# Side-chain replacements at the interface of a minibinder with NusG

The starting design is a 64-residue minibinder that lays a helix, a loop and a strand against the transcription termination/antitermination protein NusG from Clostridium. Every structure and binding outcome described here is computed, not measured.

Target sequence: MWYAVQVRTGDEEKIKLICNKLISNDVLQECFIPYYEKKIKYMTKWHITTEILFPGYIFMVSNRINDLILDVKKIPDLIKILGDENEIIPLYDREIEFLMRFGKEDHLVKISYGYIENDKIVITDGPMKGYEGTIKKIDRHKRKAIIQVEFFGRTMEVSVGVEIVRKVQSEI

Starting design: MKKYTLFLKATKDGKSKTYRRTFYADNPEKEVTKSLYELYDLVDADGLDDDDVEYDDAVIVEEE

The predicted pose of the binder on its target:
């Protein structure tokens, strides 16, 4: 089962390291943080950087949730494992599929490439290909797309890296 | 820690403005990204955030 775990924004890597150190691999099979790549340009050069896909969240894979609950309570900066007031709720299969499609084995969403023509976005390569309908906004200067996803029982906005060029419109 | 200044020049309709942000870092890569995004946000706050704005390449200077 896959679980989302809320942490204080900025503490994700620290808490991941603590969890991997303090929690047995029999209880915590994997603890990971999905990232996305983006490009920025400065000093005439392109630089690839990464950012956390879901700020304030880490993900845990476990088949021993009751033991995991006890272990995570010992971690002072971890807020909670997501669920409702009565129980912890694992990720749905479609949410797991999203994470696996976009991040693959590395949990890293690569840059998507495409163009804008007549205010229509076309993705030609990358994880956003075929998912253009989820794009709410593109910031071409920051090389980020804001997409809407259904996660944690709500509509969320997340950023992904893009390289989108504006095609010249034909004039008649 | 080292001191850096990032410069971004935006031009629209023949009028130019240079934006700058200073930061301290041991490893500048993540701080450069954050600072550059903040400069783009300053351009937007000036009402210049549209497709007709031209940018010079952003320049970072390490200061002593």
């Amino acid at each position: 089962m896959w679980y989302a775990v809320q942490v204080r924004t900025g503490d994700e890597e620290k808490i991941k390291l603590i969890c991997n150190k303090l929690i047995s691999n029999d209880v915590l099979q994997e603890c990971f943080i999905p990232y996305y790549e983006k490009k920025i340009k400065y000093m005439t050069k392109w630089h690839i950087t990464t950012e956390i896909l879901f700020p304030g969240y880490i993900f845990m894979v476990s088949n021993r949730i009751n033991d995991l609950i006890l272990d995570v309570k010992k971690i002072p900066d971890l807020i909670k494992i997501l669920g409702d007031e009565n129980e912890i709720i694992p990720l749905y299969d479609r949410e797991i599929e999203f994470l696996m499609r976009f991040g693959k084995e590395d949990h890293l969403v690569k840059i998507s490439y495409g163009y804008i023509e007549n205010d229509k976005i076309v993705i030609t390569d990358g994880p956003m290909k075929g998912y253009e309908g989820t794009i709410k906004k593109i910031d071409r200067h920051k090389r980020k797309a804001i997409i809407q996803v259904e996660f944690f029982g709500r509509t969320m906005e997340v950023s992904v890296g893009v390289e989108i060029v504006r095609k010249v419109q034909s004039e008649i | 820690m080292k001191k850096y200044t990032l410069f971004l020049k935006a031009t629209k309709d023949g009028k130019s403005k240079t934006y700058r942000r200073t930061f301290y870092a041991d490893n500048p890569e993540k701080e450069v990204t954050k600072s550059l995004y903040e400069l783009y946000d300053l351009v937007d706050a000036d009402g210049l955030d549209d497709d007709d704005v031209e940018y010079d390449d952003a320049v970072i200077v390490e200061e002593e």

Residues belong to the binder unless marked as the target's. Along the helix, V32 meets target Y42, T33 and L36 cover target I40, Y37 hydrogen-bonds to target K38, and D41 forms a salt bridge with target K142. In the following loop, D51 pairs with target R140 and R166, while Y55 rests against target H141. Residues 57 to 60 lead into the third strand alongside target Y42, M43 and T44.

Each round modifies the best design so far, and its replacements are carried forward only if the prediction improves.

## The charged contacts and their nonpolar neighbours

Round 1 introduces E29L, D51I and I60V. Next to the starting design, this variant is predicted to bind worse. D51 had formed salt bridges with target R140 and R166, I60 had touched target Y42 and M43, and E29 had no steady partner. The variant cannot be placed reliably, so its contacts are unknown, but losing the acid beside the arginines is a plausible cost.

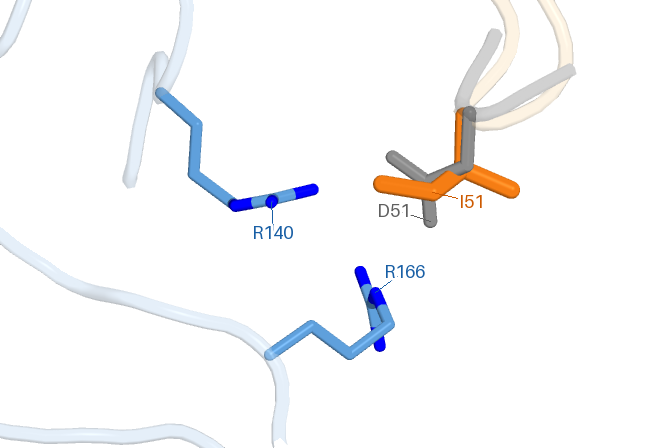
D51I beside target R140 and R166, with the old side chain gray, the new one orange and the target's residues blue. In every panel, a dashed line is a polar contact in that particular model; the text goes by what most predictions agree on, which may be fewer bonds.

In round 2, the V32I and D41H variant shows far poorer predicted binding, and no dependable pose emerges. Isoleucine adds bulk where V32 met target Y42, while a mostly neutral histidine is a poor substitute for D41 opposite target K142. Either could be responsible.

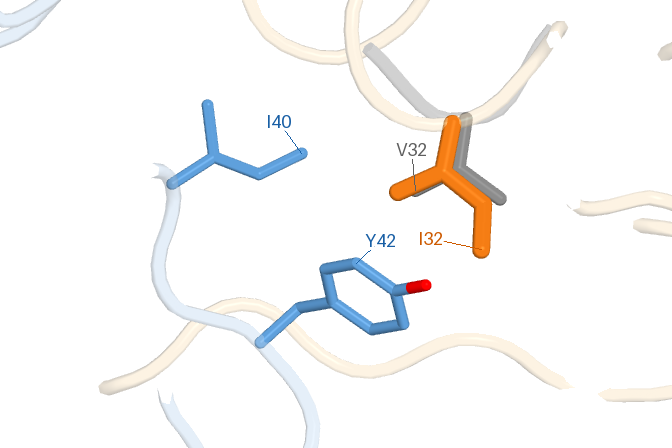
V32I beside target I40 and Y42.

Round 3 combines D57E, A58I and I60R. Versus the starting design, the variant is expected to be much the weaker binder. The original residues lay against target Y42, M43 and T44, with A58 making a backbone-to-backbone hydrogen bond to target M43. All the replacements are larger and may prevent this close approach, although the new arrangement is uncertain.

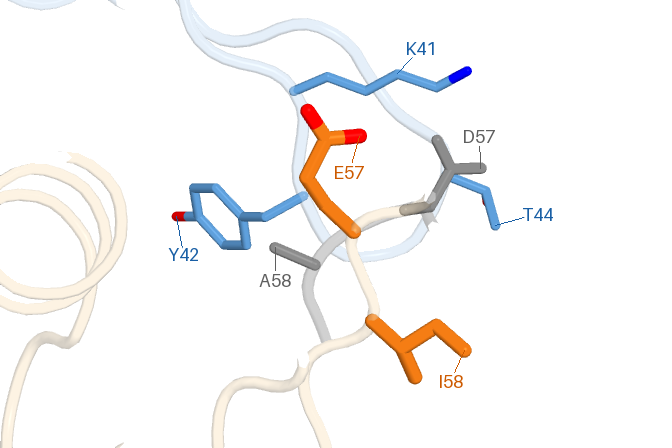
D57E and A58I with target K41, Y42 and T44.

In round 4, the T33N and D41L variant is predicted to bind far less avidly than the starting design. Its position is unresolved. Asparagine is more polar than the threonine that touched target I40, and leucine cannot form the salt bridge to target K142. As in round 2, suspicion falls on losing D41, without isolating it.

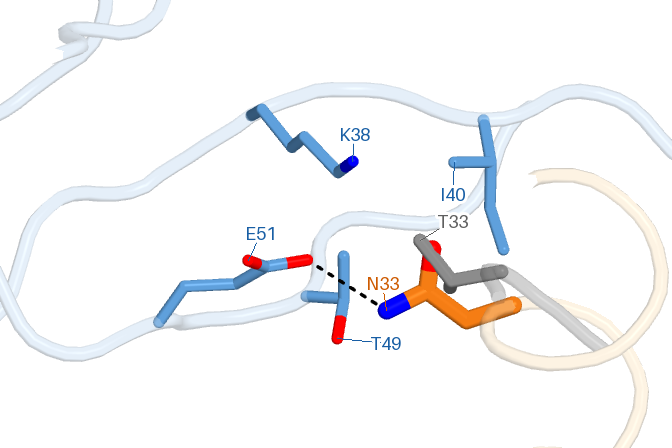
T33N among target K38, I40, T49 and E51.

Round 5 brings V32T and Y55F, and modelling suggests better binding. Threonine, similar in shape to valine, keeps the contact with target Y42. Phenylalanine stays against target H141 without tyrosine's hydrogen bond, which therefore seems dispensable. These contacts do not explain the gain, but both replacements are carried forward.

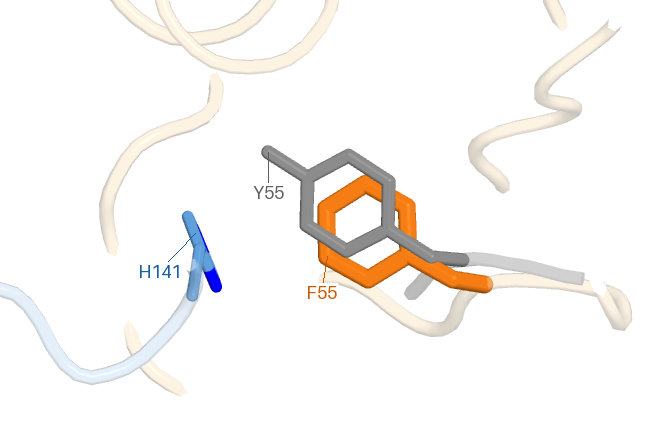
Y55F beside target H141.

## The loop along target M43 and T44

Round 6 introduces D44T and D57V. Next to the best design so far, the variant is computed to bind far worse, with no trustworthy placement. Removing D44 might have eased repulsion from target D139. However, D57 in the round 5 design hydrogen-bonds to the backbone of target M43 and T44, which a valine side chain cannot do.

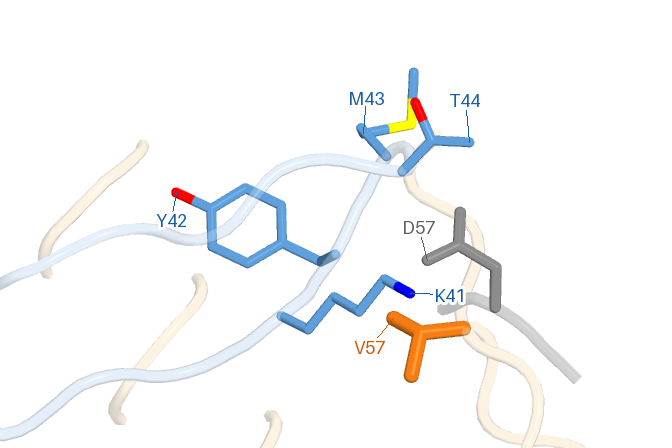
D57V with target K41, Y42, M43 and T44.

In round 7, the F55W and D57A variant shows much poorer predicted binding. Alanine lacks the carboxylate suited to the backbone of target M43 and T44, and tryptophan may fit target H141 less well than phenylalanine. Without a reliable pose, both explanations remain inferences.

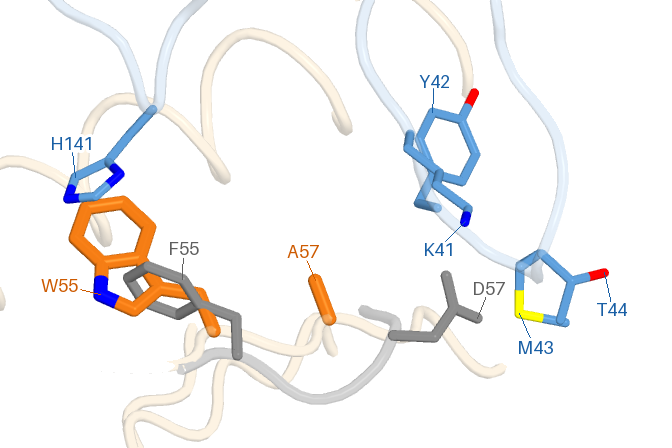
D57A and F55W with target K41, Y42, M43, T44 and H141.

Round 8 pairs Y37E with D57V. Versus the best design so far, this is expected to be a far weaker binder, and its contacts cannot be assigned. Y37 had lain against target K38, I40, K142 and K144, so losing its ring could matter. Yet the variant also shares the loss of D57 with the previous two.

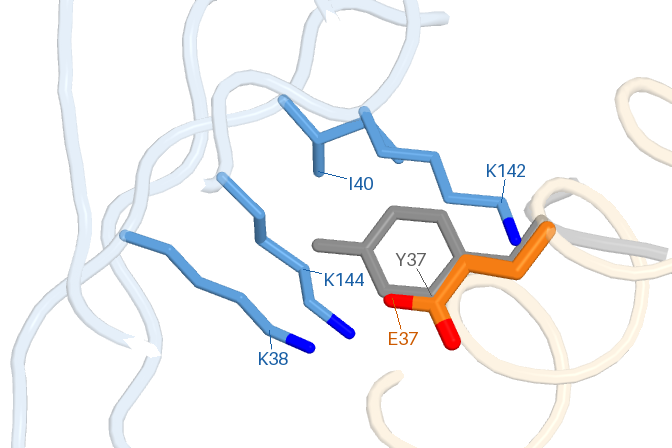
Y37E among target K38, I40, K142 and K144.

In round 9, the F55M and A58L variant is predicted to bind far less avidly than the best design so far. It has no settled pose. Methionine removes the flat ring beside target H141, while leucine may crowd the spot where A58 touches target Y42 and bonds to the backbone of target M43.

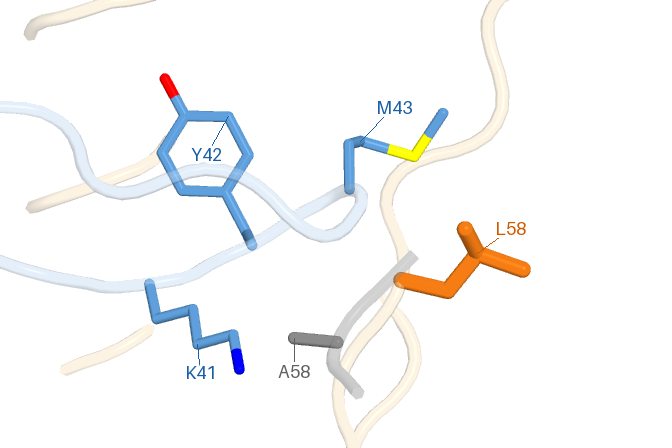
A58L beside target K41, Y42 and M43.

## The helix over target I40

Round 10 brings T33I and I60V, and the calculations suggest better binding. Where threonine touched only target I40, isoleucine also reaches target Y42 and T49. V60 meets target Y42 as well as M43, and Y40 gains contact with target I40, although Y37 loses its hydrogen bonds to the target. Broader nonpolar contact may outweigh that loss, and both replacements are kept.

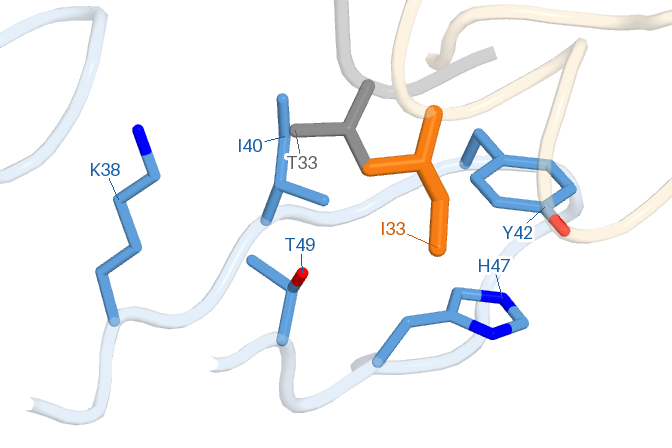
T33I among target K38, I40, Y42, H47 and T49.

Round 11 introduces E29D and I33P. Next to the best design so far, the variant is predicted to bind about equally well, and it is not retained. Residue 29 only grazes the target in either form. Proline keeps contact with target Y42 and T49, but neither it nor Y40 now reaches target I40. Its nonpolar ring may be tolerated because it sits fairly early in the helix.

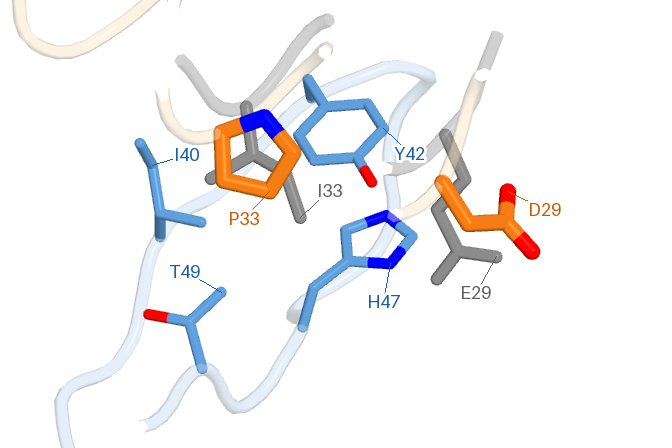
I33P and E29D with target I40, Y42, H47 and T49.

In round 12, the F7Y, Y37E and V43A variant shows essentially unchanged predicted binding and is set aside. Positions 7 and 43 have no lasting target contact. E37 gives up the ring's contacts with target I40 and T49 and approaches the like-charged target E51, but gains a salt bridge to target K38. These effects may cancel, and the tolerance of Y37E points to D57V as the main problem in round 8.

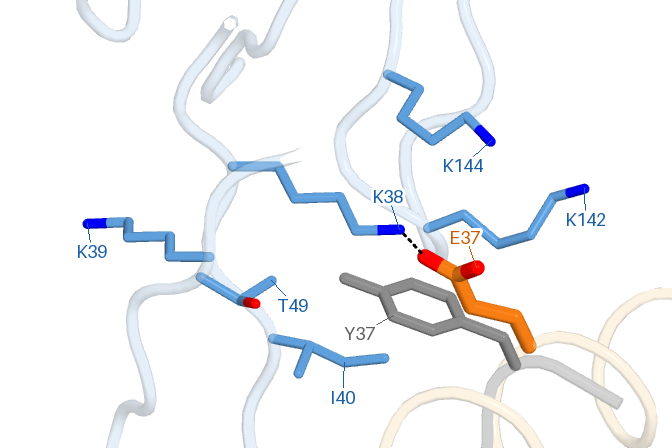
Y37E with target K38, K39, I40, T49, K142 and K144.

## The loop near target R140 and the interface margins

Round 13 pairs L6V with D52S. Versus the best design so far, the variant is expected to be the stronger binder, and both replacements are carried forward. Neither position 6, in the first strand, nor position 52, in the loop, steadily touches the target before or after, so the contacts offer no explanation.

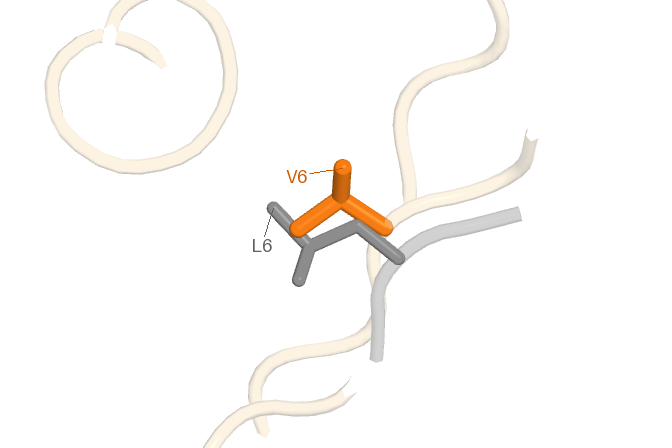
L6V, with no target residue near enough to be drawn.

In round 14, the D51S and F55L variant is predicted to bind less avidly than the best design so far. Serine merely brushes target R140, whereas aspartate had paired with target R140 and R166. Leucine still contacts target H141, and Y37 regains its hydrogen bond to target K38. The lost salt bridges are a likely cause, consistent with round 1, although losing the aromatic ring may contribute.

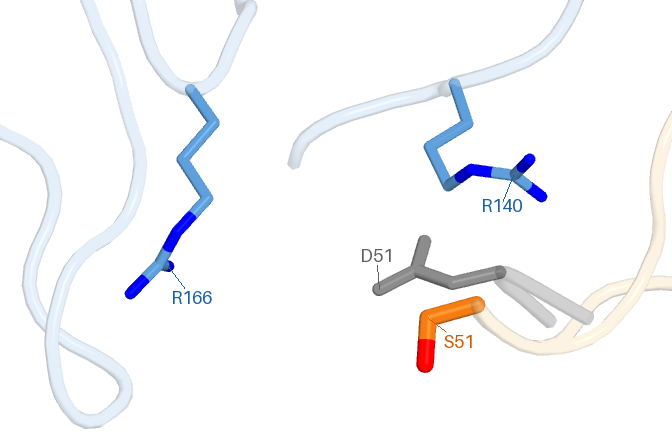
D51S beside target R140 and R166.

Round 15 brings D51G and D57E, and modelling suggests far poorer binding, with the pose left uncertain. Glycine offers no charge to the target's arginines. Glutamate preserves the charge at 57, but its extra length may misplace the carboxylate against the backbone of target M43 and T44.

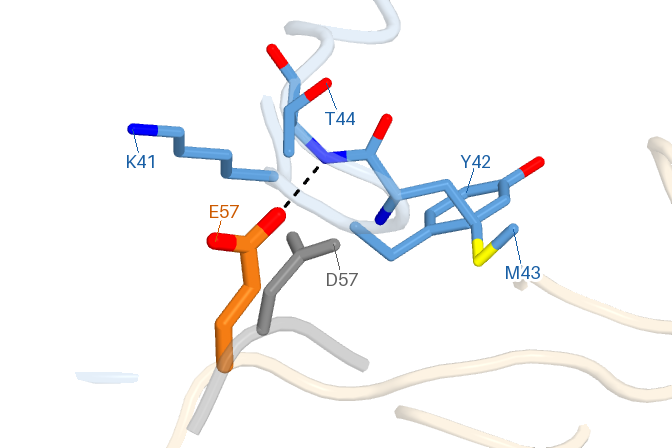
D57E with target K41, Y42, M43 and T44.

Round 16 introduces P28L and S35N in the helix and E64Q at the C-terminus. Next to the best design so far, the variant is computed to bind better, and all three are kept. None of these positions steadily contacts the target in either design. Elsewhere, E29 gains a hydrogen bond to target H47, D50 gains a backbone hydrogen bond to target H141, and D57 reaches target Y42. Meanwhile I33 leaves target Y42, and D51 lies less snugly against target R166 while keeping the salt bridge. The benefit appears indirect, perhaps a small change in how the helix sits.

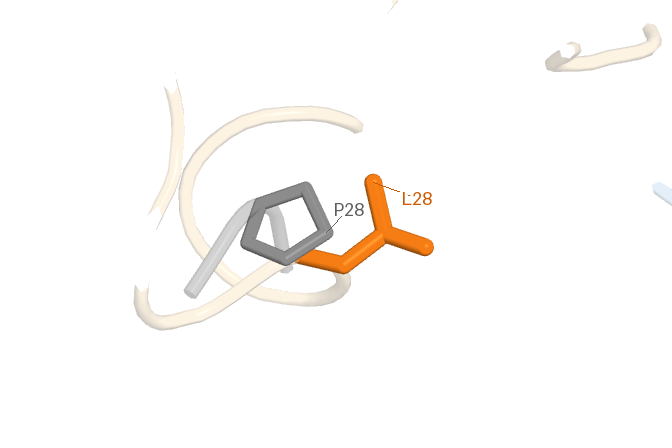
P28L, with no target residue near enough to be drawn.

## The strand and helix around target Y42

In round 17, the D49S and V59L variant shows about the same predicted binding and is not adopted. Loop residue 49 only skims target H141 in either form. In the strand, leucine rests on target M43 as valine did, which suggests some freedom in size here. D57 loses its contact with target Y42 at no evident cost.

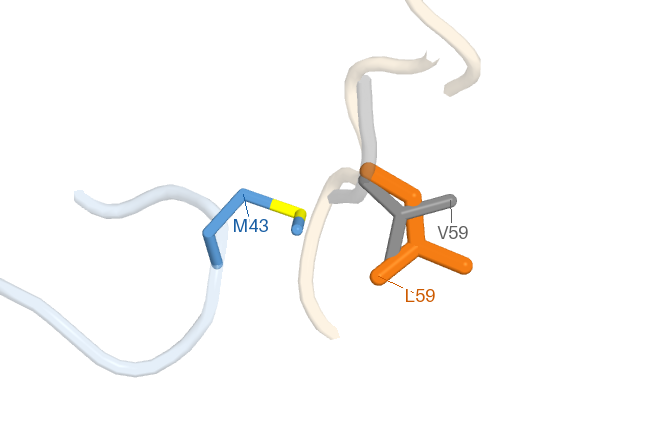
V59L beside target M43.

Round 18 pairs I33R with F55A. Versus the best design so far, this is expected to be much the weaker binder. Arginine still lies against target I40 and T49, but brings a charge to a largely nonpolar patch, and alanine scarcely reaches target H141. E29 loses its hydrogen bond to target H47 and D51 its salt bridge to target R166, although Y37 again bonds to target K38. Either replacement could have loosened the fit.

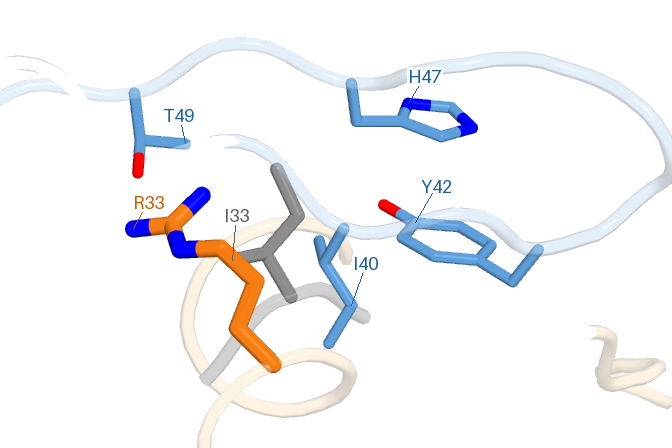
I33R among target I40, Y42, H47 and T49.

In round 19, the T32I and A58K variant is predicted to bind far less avidly than the best design so far. Residue 32 stays on target Y42, but K58 loses both alanine's contact with that ring and its backbone bond to target M43. E29 also parts from target H47, and Y40 from target I40 and K142. Together with rounds 3 and 9, this suggests little room at 58, though isoleucine at 32 also featured in round 2 and may share the blame.

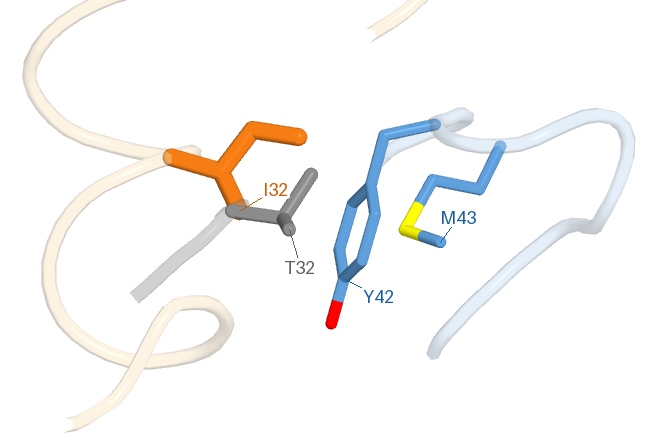
T32I beside target Y42 and M43.

## The interface as a whole

The best design overall comes from round 16 and is predicted to bind far better than the start, with a confidently modelled interface. It carries L6V, P28L, V32T, T33I, S35N, D52S, Y55F, I60V and E64Q.

Final design: MKKYTVFLKATKDGKSKTYRRTFYADNLEKETIKNLYELYDLVDADGLDDDSVEFDDAVVVEEQ

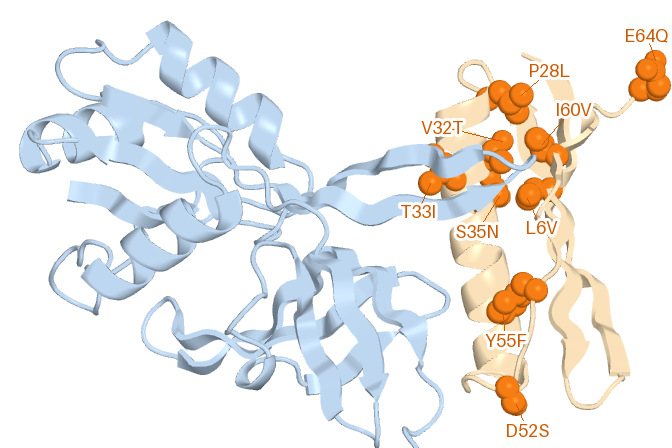
The final complex, with the target pale blue, the binder pale orange and the side chains that differ from the start as orange spheres.

Because replacements always came in groups, preferences at single positions are inferences. The predictions favor aspartate at 41 for target K142, at 51 for target R140 and R166, and at 57 for the backbone of target M43 and T44. They also favor a small alanine at 58, where the backbones meet, and phenylalanine at 55 against target H141.

Across target I40, Y42, M43 and T49, the favored surface is compact and mostly nonpolar: T32, I33, the unvaried L36, valine or leucine at 59, and V60. Position 37 appears to accept either tyrosine or an acid that pairs with target K38. The predictions argue against removing the acids at 41, 51 and 57, lengthening the one at 57, enlarging residue 58, exchanging F55 for a bulkier or nonaromatic residue, or placing a strongly polar side chain at 33.